# A helical minibinder on an ABM domain

The surface covered by this binder lies near the C-terminus of an ABM domain-containing protein from the Bacteroidota/Chlorobiota group. It is a helical stretch of aromatic and charged side chains, bordered by a short strand.

Target sequence: MSIEYIRFKIGEEHQFNFVQAIREACKIIAAYPECLNYEIIQCEEDTTLFVWRIAWTSTDAHLNGFRKDKIFEPFYQLMQPFISFIQEMNHYNKIV

Starting binder: QDQMSIIFKLMHSSSEEISEVADLALDLFFKAAGSPLNPERYEYYKNEFEKYFKILIELAKKQ

The two are predicted to dock like this:
């Protein structure tokens, strides 16, 4: 299991559209068999910071499965306006 | 027509060479996108993306 962790910094004027895009994008990844679960969370100390946490069966299933599948293009189109707001995007192994 | 639209199209090329370079360009694009707070890493992946995107375009022209 691989945890994708995407941290965004989203100005308040963009947050409504960001959350709506995430809702639609989540429908796409939820339909993908290798996506185990997901959540989107907002920082209490700085409300412009968000984390999108997506659990994949493996990093390979994400990067060489989903990302290379034709279904990735409509997902990309939904998220494209917010890619410039990414602060980090990495895969993590659960240690505990 | 932006760079990503071209990459998505060429990822499904019948040419294995073209589709593999398109896959690499896609991977480099997101490595750069994920590194904005590390200027050295960002510039490295951005420059690699531009390099392989040029290679991709040249390969597509030869087909």
């Amino acid at each position: 299991m691989s945890i994708e962790y995407i941290r965004f910094k989203i100005g308040e004027e963009h947050q409504f559209n960001f959350v709506q895009a995430i809702r639609e994008a989540c429908k796409i990844i939820a339909a993908y068999p290798e996506c185990l679960n997901y959540e989107i969370i907002q920082c209490e100390e700085d409300t412009t910071l968000f984390v999108w946490r997506i659990a994949w069966t493996s990093t390979d299933a994400h990067l060489n499965g989903f990302r290379k599948d034709k279904i990735f293009e409509p997902f990309y189109q939904l998220m494209q306006p917010f890619i410039s707001f990414i602060q980090e995007m990495n895969h993590y192994n659960k240690i505990v | 027509q932006d760079q990503m639209s071209i990459i998505f199209k060429l990822m499904h090329s019948s040419s294995e060479e073209i589709s593999e370079v398109a896959d690499l360009a896609l991977d480099l694009f997101f490595k750069a996108a994920g590194s904005p707070l590390n200027p050295e890493r960002y510039e490295y992946y951005k420059n690699e993306f531009e390099k392989y995107f040029k290679i991709l375009i040249e390969l597509a022209k030869k087909q």

The target offers Phe72 and Tyr76 in the middle, Arg67, Lys68, Lys70 and Glu73 around them, and Gln87 and Met89 on the strand. Below, every residue numbered 67 or higher is the target's, and all lower numbers are the binder's. All structures and effects described here come from a computational model and remain unverified by experiment. Each mutant is compared with its parent, the best design up to that point.

## The contacts around Lys68 and Tyr76

Predicted affinity turns out higher after three substitutions: methionine 4 to glycine, aspartate 23 to serine and leucine 26 to glutamine. Leu26 only lay against Arg67 and Lys68, whereas the amide of Gln26 hydrogen-bonds to the Arg67 backbone. Gly4 largely vacates Tyr76, and Asp2 now hydrogen-bonds to that tyrosine and touches Gln80. These gains may outweigh the lost Asp27–Lys68 salt bridge. This mutant becomes the parent.

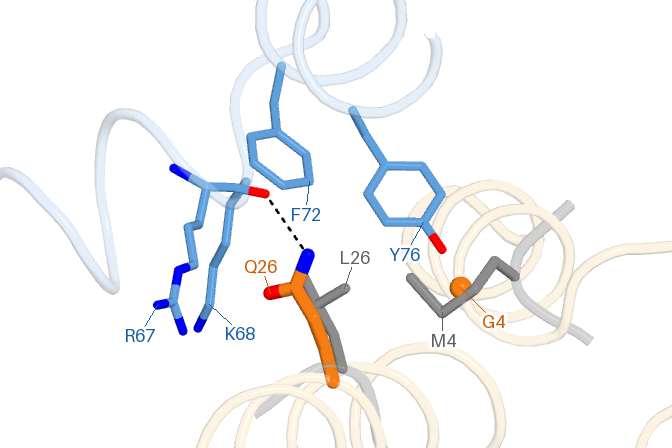
Leucine 26 to glutamine and methionine 4 to glycine near Arg67, Lys68 and Tyr76, with old side chains gray, new ones orange and target residues blue. Here and below, any dashes link polar atoms that lie close in one sampled model; the text follows the consensus of the predictions, so the two can differ.

With methionine 11 to glutamate, histidine 12 to glutamine and glutamate 43 to asparagine, the modelled grip is looser. Glu11 still rests on Lys68 but forms no salt bridge. Gln12 gives up the histidine's contact with Lys70 and its hydrogen bond to the Lys68 backbone, a plausible cost. Position 43 stays clear of the target.

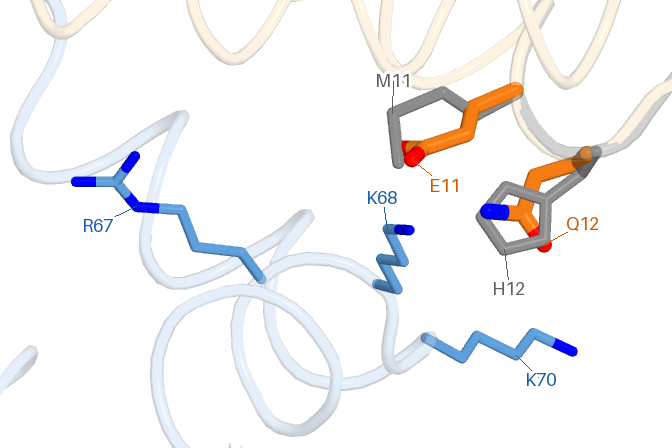
Methionine 11 to glutamate and histidine 12 to glutamine near Lys68 and Lys70.

Methionine 11 to alanine with proline 36 to isoleucine is a large predicted loss for binding. The model cannot place this mutant reliably, so the cause is uncertain. Alanine offers less surface to Lys68, and removing proline may loosen the loop that meets Gln87.

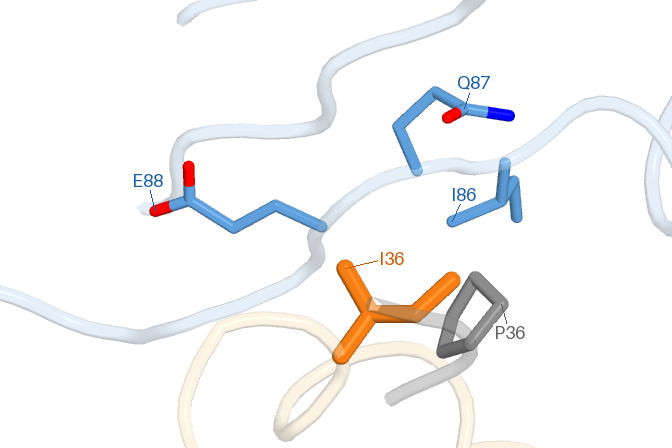
Proline 36 to isoleucine beside Ile86, Gln87 and Glu88.

## The aromatic center and its borders

If phenylalanine 8 to isoleucine and alanine 32 to valine are introduced, the computed verdict is improvement. The parent's Phe8 leans toward Lys68, Asp69 and Lys70 as well as Phe72 and Glu73. The smaller Ile8 settles on Phe72, Glu73 and Tyr76, which probably suits a branched hydrocarbon. His12 loses its backbone hydrogen bond, but Lys68 gains one from Ser23 and recovers its salt bridge with Asp27. Val32 makes no lasting contact. Both substitutions pass into the new parent.

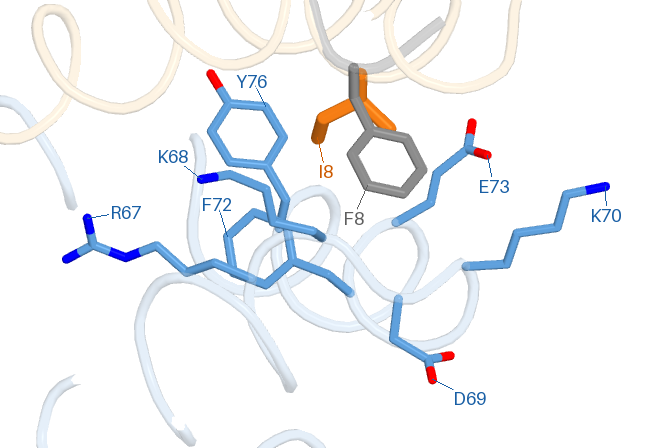
Phenylalanine 8 to isoleucine among Lys68, Lys70, Phe72, Glu73 and Tyr76.

After glycine 4 to leucine and glycine 34 to alanine, expected affinity is far lower. Leu4 reaches Tyr76 and Ala34 presses on Met89, but Phe29 and Phe30 both leave Tyr76. The added bulk may hold the second helix away from the tyrosine.

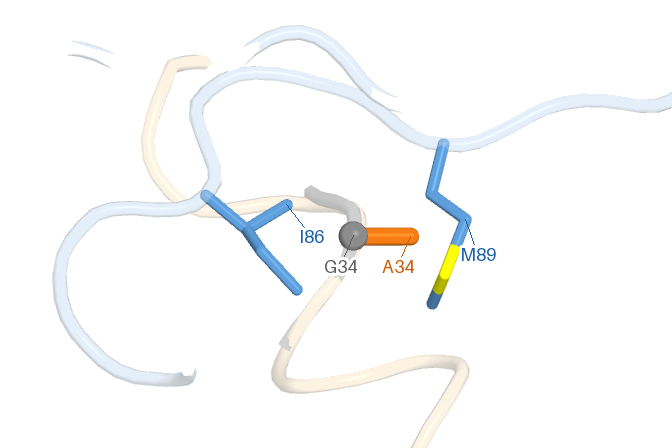
Glycine 34 to alanine near Ile86 and Met89.

The mutant carrying glycine 4 to valine and isoleucine 8 to leucine has a weaker predicted hold. Leu8 keeps the partners of Ile8. Val4 meets Tyr76, while Phe29 loses that ring and Asp2 loses Gln80, again suggesting that filling position 4 displaces neighbors.

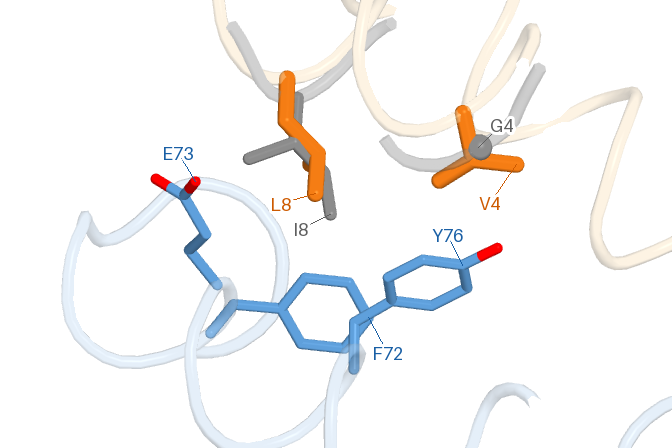
Isoleucine 8 to leucine and glycine 4 to valine against Phe72, Glu73 and Tyr76.

Together, glycine 4 to arginine, alanine 33 to glutamate and arginine 41 to asparagine are a heavy loss for modelled binding. No dependable complex emerges to explain it. In the parent, Ala33 grazes Ile83 and Ile86, an unpromising setting for a carboxylate, and Arg41 only skims Asn90.

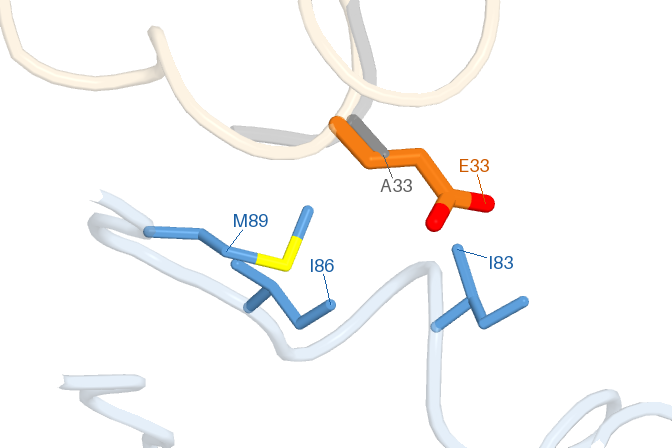
Alanine 33 to glutamate near Ile83, Ile86 and Met89, with the mutant laid onto the parent's pose.

For isoleucine 8 to arginine with phenylalanine 30 to leucine, the prediction is severe impairment, and the docking position is uncertain. Both original residues touch Phe72 and Tyr76, and Phe30 also reaches Arg67 and Met89. A new charge and a missing ring could each disrupt this center.

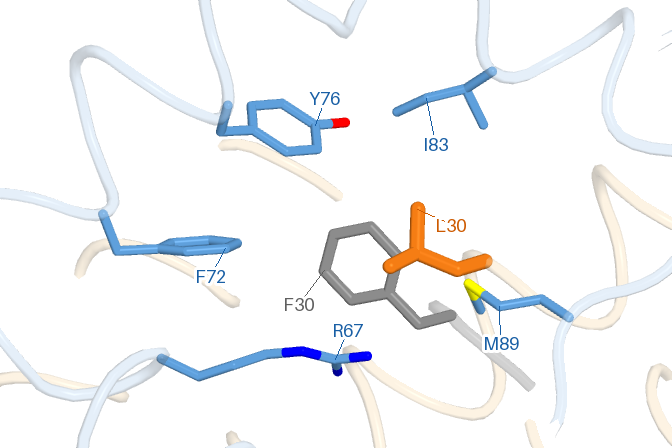
Phenylalanine 30 to leucine among Arg67, Phe72, Tyr76 and Met89.

## The first helix and the loop at Gln87

Computed affinity rises with serine 5 to leucine, methionine 11 to leucine and serine 35 to asparagine. Leu5 trades a hydrogen bond to Gln77 for packing along Glu73 and Gln77, whose methylene groups can support a nonpolar neighbor. Leu11 stays on Lys68, and Gln26 replaces Ser23 as that lysine's hydrogen-bond partner. Asn35 has no regular partner. All three are carried forward, though their separate contributions are unknown.

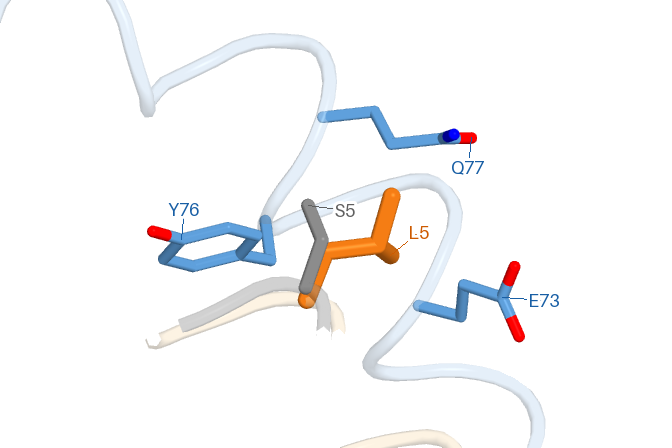
Serine 5 to leucine beside Glu73, Tyr76 and Gln77.

Glycine 4 to methionine with leucine 37 to lysine loosens the predicted grip. Lys37 hydrogen-bonds to Gln87, where leucine packed, and Met4 and Leu5 both contact Tyr76. However, the Asp2–Gln80 and His12–Lys70 contacts disappear, as does a salt bridge from Lys9 to Glu73. The first helix seems to sit less well.

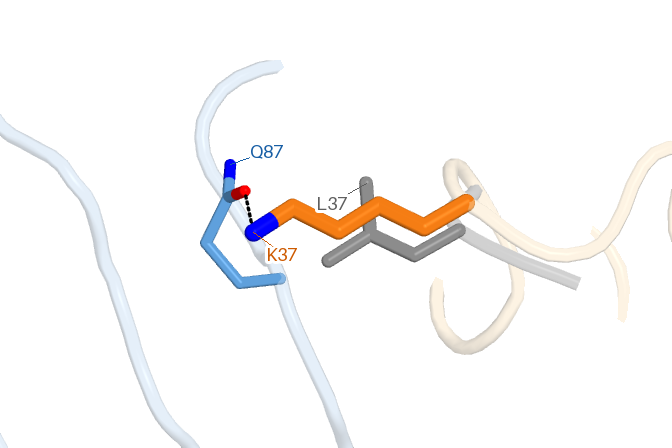
Leucine 37 to lysine next to Gln87.

## The second helix and its neighbors

The combination of glycine 4 to aspartate, aspartate 27 to glycine and phenylalanine 30 to tryptophan is a major predicted loss. Trp30 keeps the partners of Phe30 and adds Ile83, and Asp4 meets Tyr76. Yet Gly27 cannot form the salt bridge, and Gln26 also leaves Lys68. New hydrogen bonds from His12 and Ser23 to that lysine apparently do not compensate.

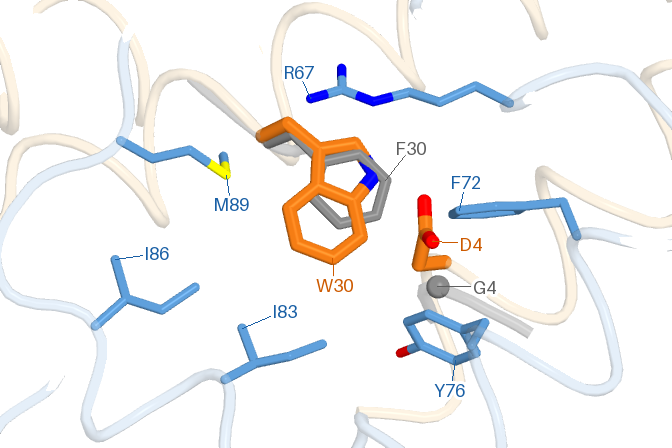
Phenylalanine 30 to tryptophan and glycine 4 to aspartate near Phe72, Tyr76, Ile83 and Met89.

If aspartate 2 to glycine, glutamine 26 to arginine and phenylalanine 29 to tryptophan are made, the computed verdict is strong impairment, with no trustworthy arrangement of the complex. Glycine removes a side chain that engaged Tyr76, arginine brings positive charge toward Arg67 and Lys68, and tryptophan may crowd Tyr76. Any of these could be responsible.

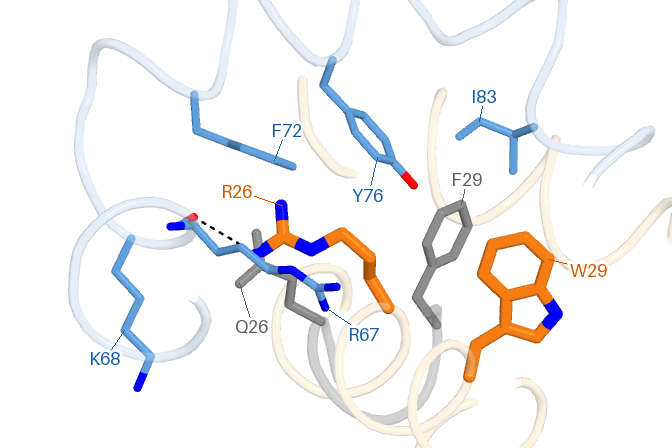
Glutamine 26 to arginine and phenylalanine 29 to tryptophan near Arg67, Lys68 and Tyr76.

Following serine 23 to glycine and alanine 33 to arginine, modelled affinity is lower. Arg33 lies on Ile83, and Gly23, like the serine, hardly meets Lys68. Both Gln26 and Asp27 let go of that lysine, perhaps because glycine softens the helix or arginine shifts it.

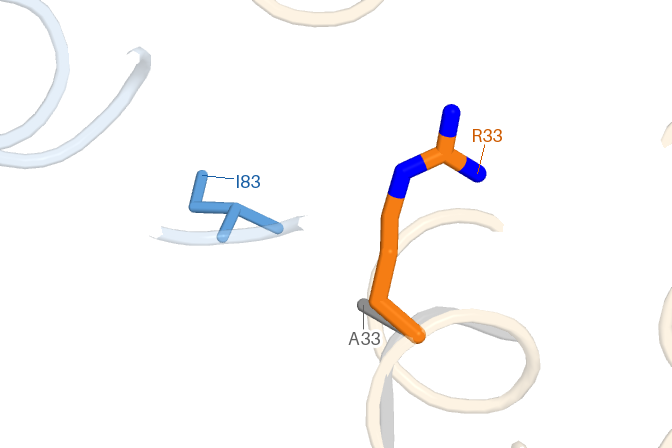
Alanine 33 to arginine beside Ile83.

## The patch from Phe72 to Met89

The expected grip is much looser with isoleucine 8 to histidine, alanine 33 to methionine and glycine 34 to tyrosine. His8 leaves Tyr76 and hydrogen-bonds to the backbone of Arg67 and Asp69. Met33 reaches Ile83, and Tyr34 lies on Ile86 and Met89, but Leu5 loses Gln77 and Leu37 loses Gln87. The new contacts appear to come at the expense of the overall fit.

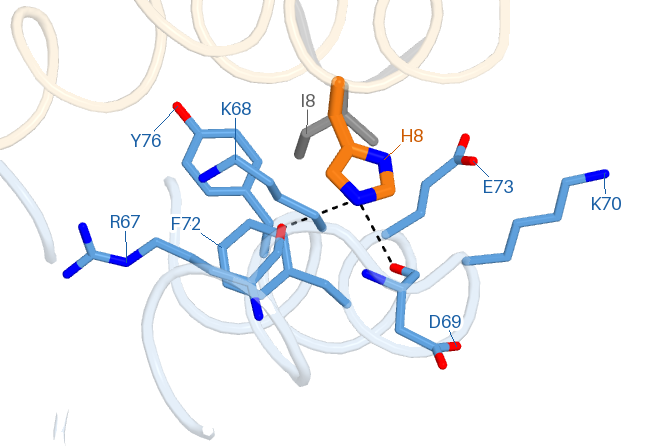
Isoleucine 8 to histidine among Arg67, Asp69, Lys70, Phe72, Glu73 and Tyr76.

Leucine 5 to valine, isoleucine 8 to glutamine and phenylalanine 30 to leucine amount to a steep loss in predicted binding. Val5 only brushes the target, Gln8 retains just Phe72, and Leu30 reaches neither Phe72 nor Tyr76. The Lys9–Glu73 salt bridge also breaks. Thinner coverage of the aromatic pair is the likely cause.

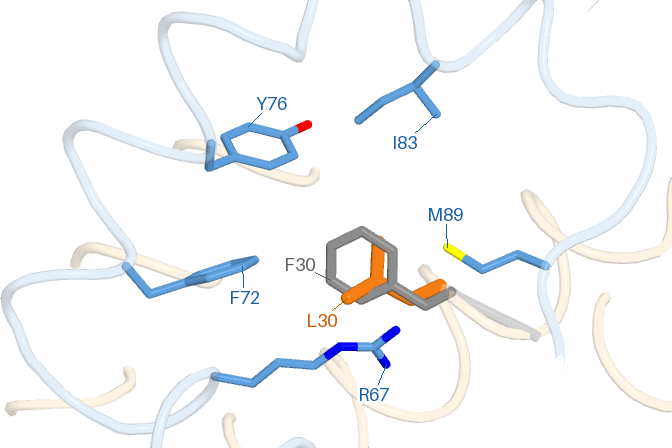
Phenylalanine 30 to leucine near Arg67, Phe72, Tyr76 and Met89.

With isoleucine 8 to valine, phenylalanine 29 to proline and alanine 33 to glycine, the forecast is drastic impairment, and the model settles on no reliable binding mode. Valine shortens a central side chain, while proline removes a ring from Tyr76 and, like glycine, tends to destabilize a helix.

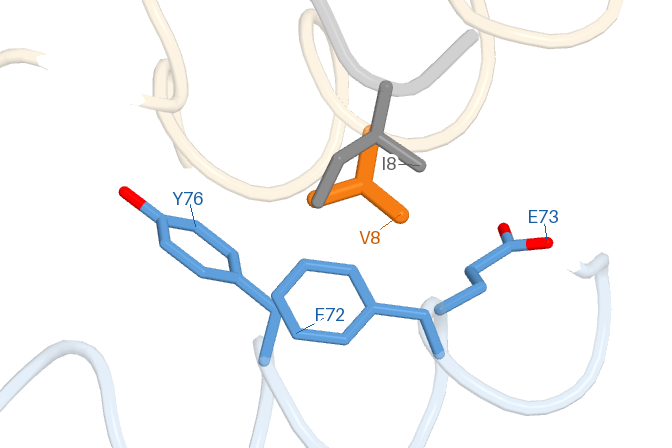
Isoleucine 8 to valine facing Phe72, Glu73 and Tyr76.

## What the target wants

The best design is the parent that acquired Leu5, Leu11 and Asn35, and it also carries Gly4, Ile8, Ser23, Gln26 and Val32. It is predicted to bind far better than the starting design, with a confidently modelled interface.

Final binder: QDQGLIIIKLLHSSSEEISEVASLAQDLFFKVAGNPLNPERYEYYKNEFEKYFKILIELAKKQ

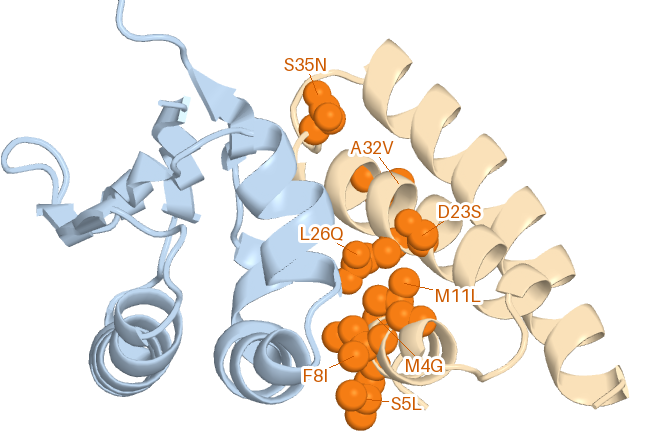
The final complex, with the target pale blue, the binder pale orange and side chains that differ from the start as orange spheres.

The predictions favor nonpolar coverage of the aromatic center, with Ile8 and Phe30 on both Phe72 and Tyr76, and Phe29 on Tyr76. Around it they favor matched polar groups: an amide at 26 for the Arg67 backbone and Lys68, carboxylates at 27 for Lys68 and at 2 for Tyr76, and Lys9 opposite Glu73. Leu5, Leu11 and His12 lie along the target's long polar side chains, while Pro36 and Leu37 cover Gln87.

They disfavor enlarging Gly4, Ala33 or Gly34, even when that adds contacts. They also disfavor polar residues at 8, replacing Phe30, and helix-weakening residues in the second helix. Because every mutant combines substitutions, these preferences are inferred from patterns, and none is established for a single position.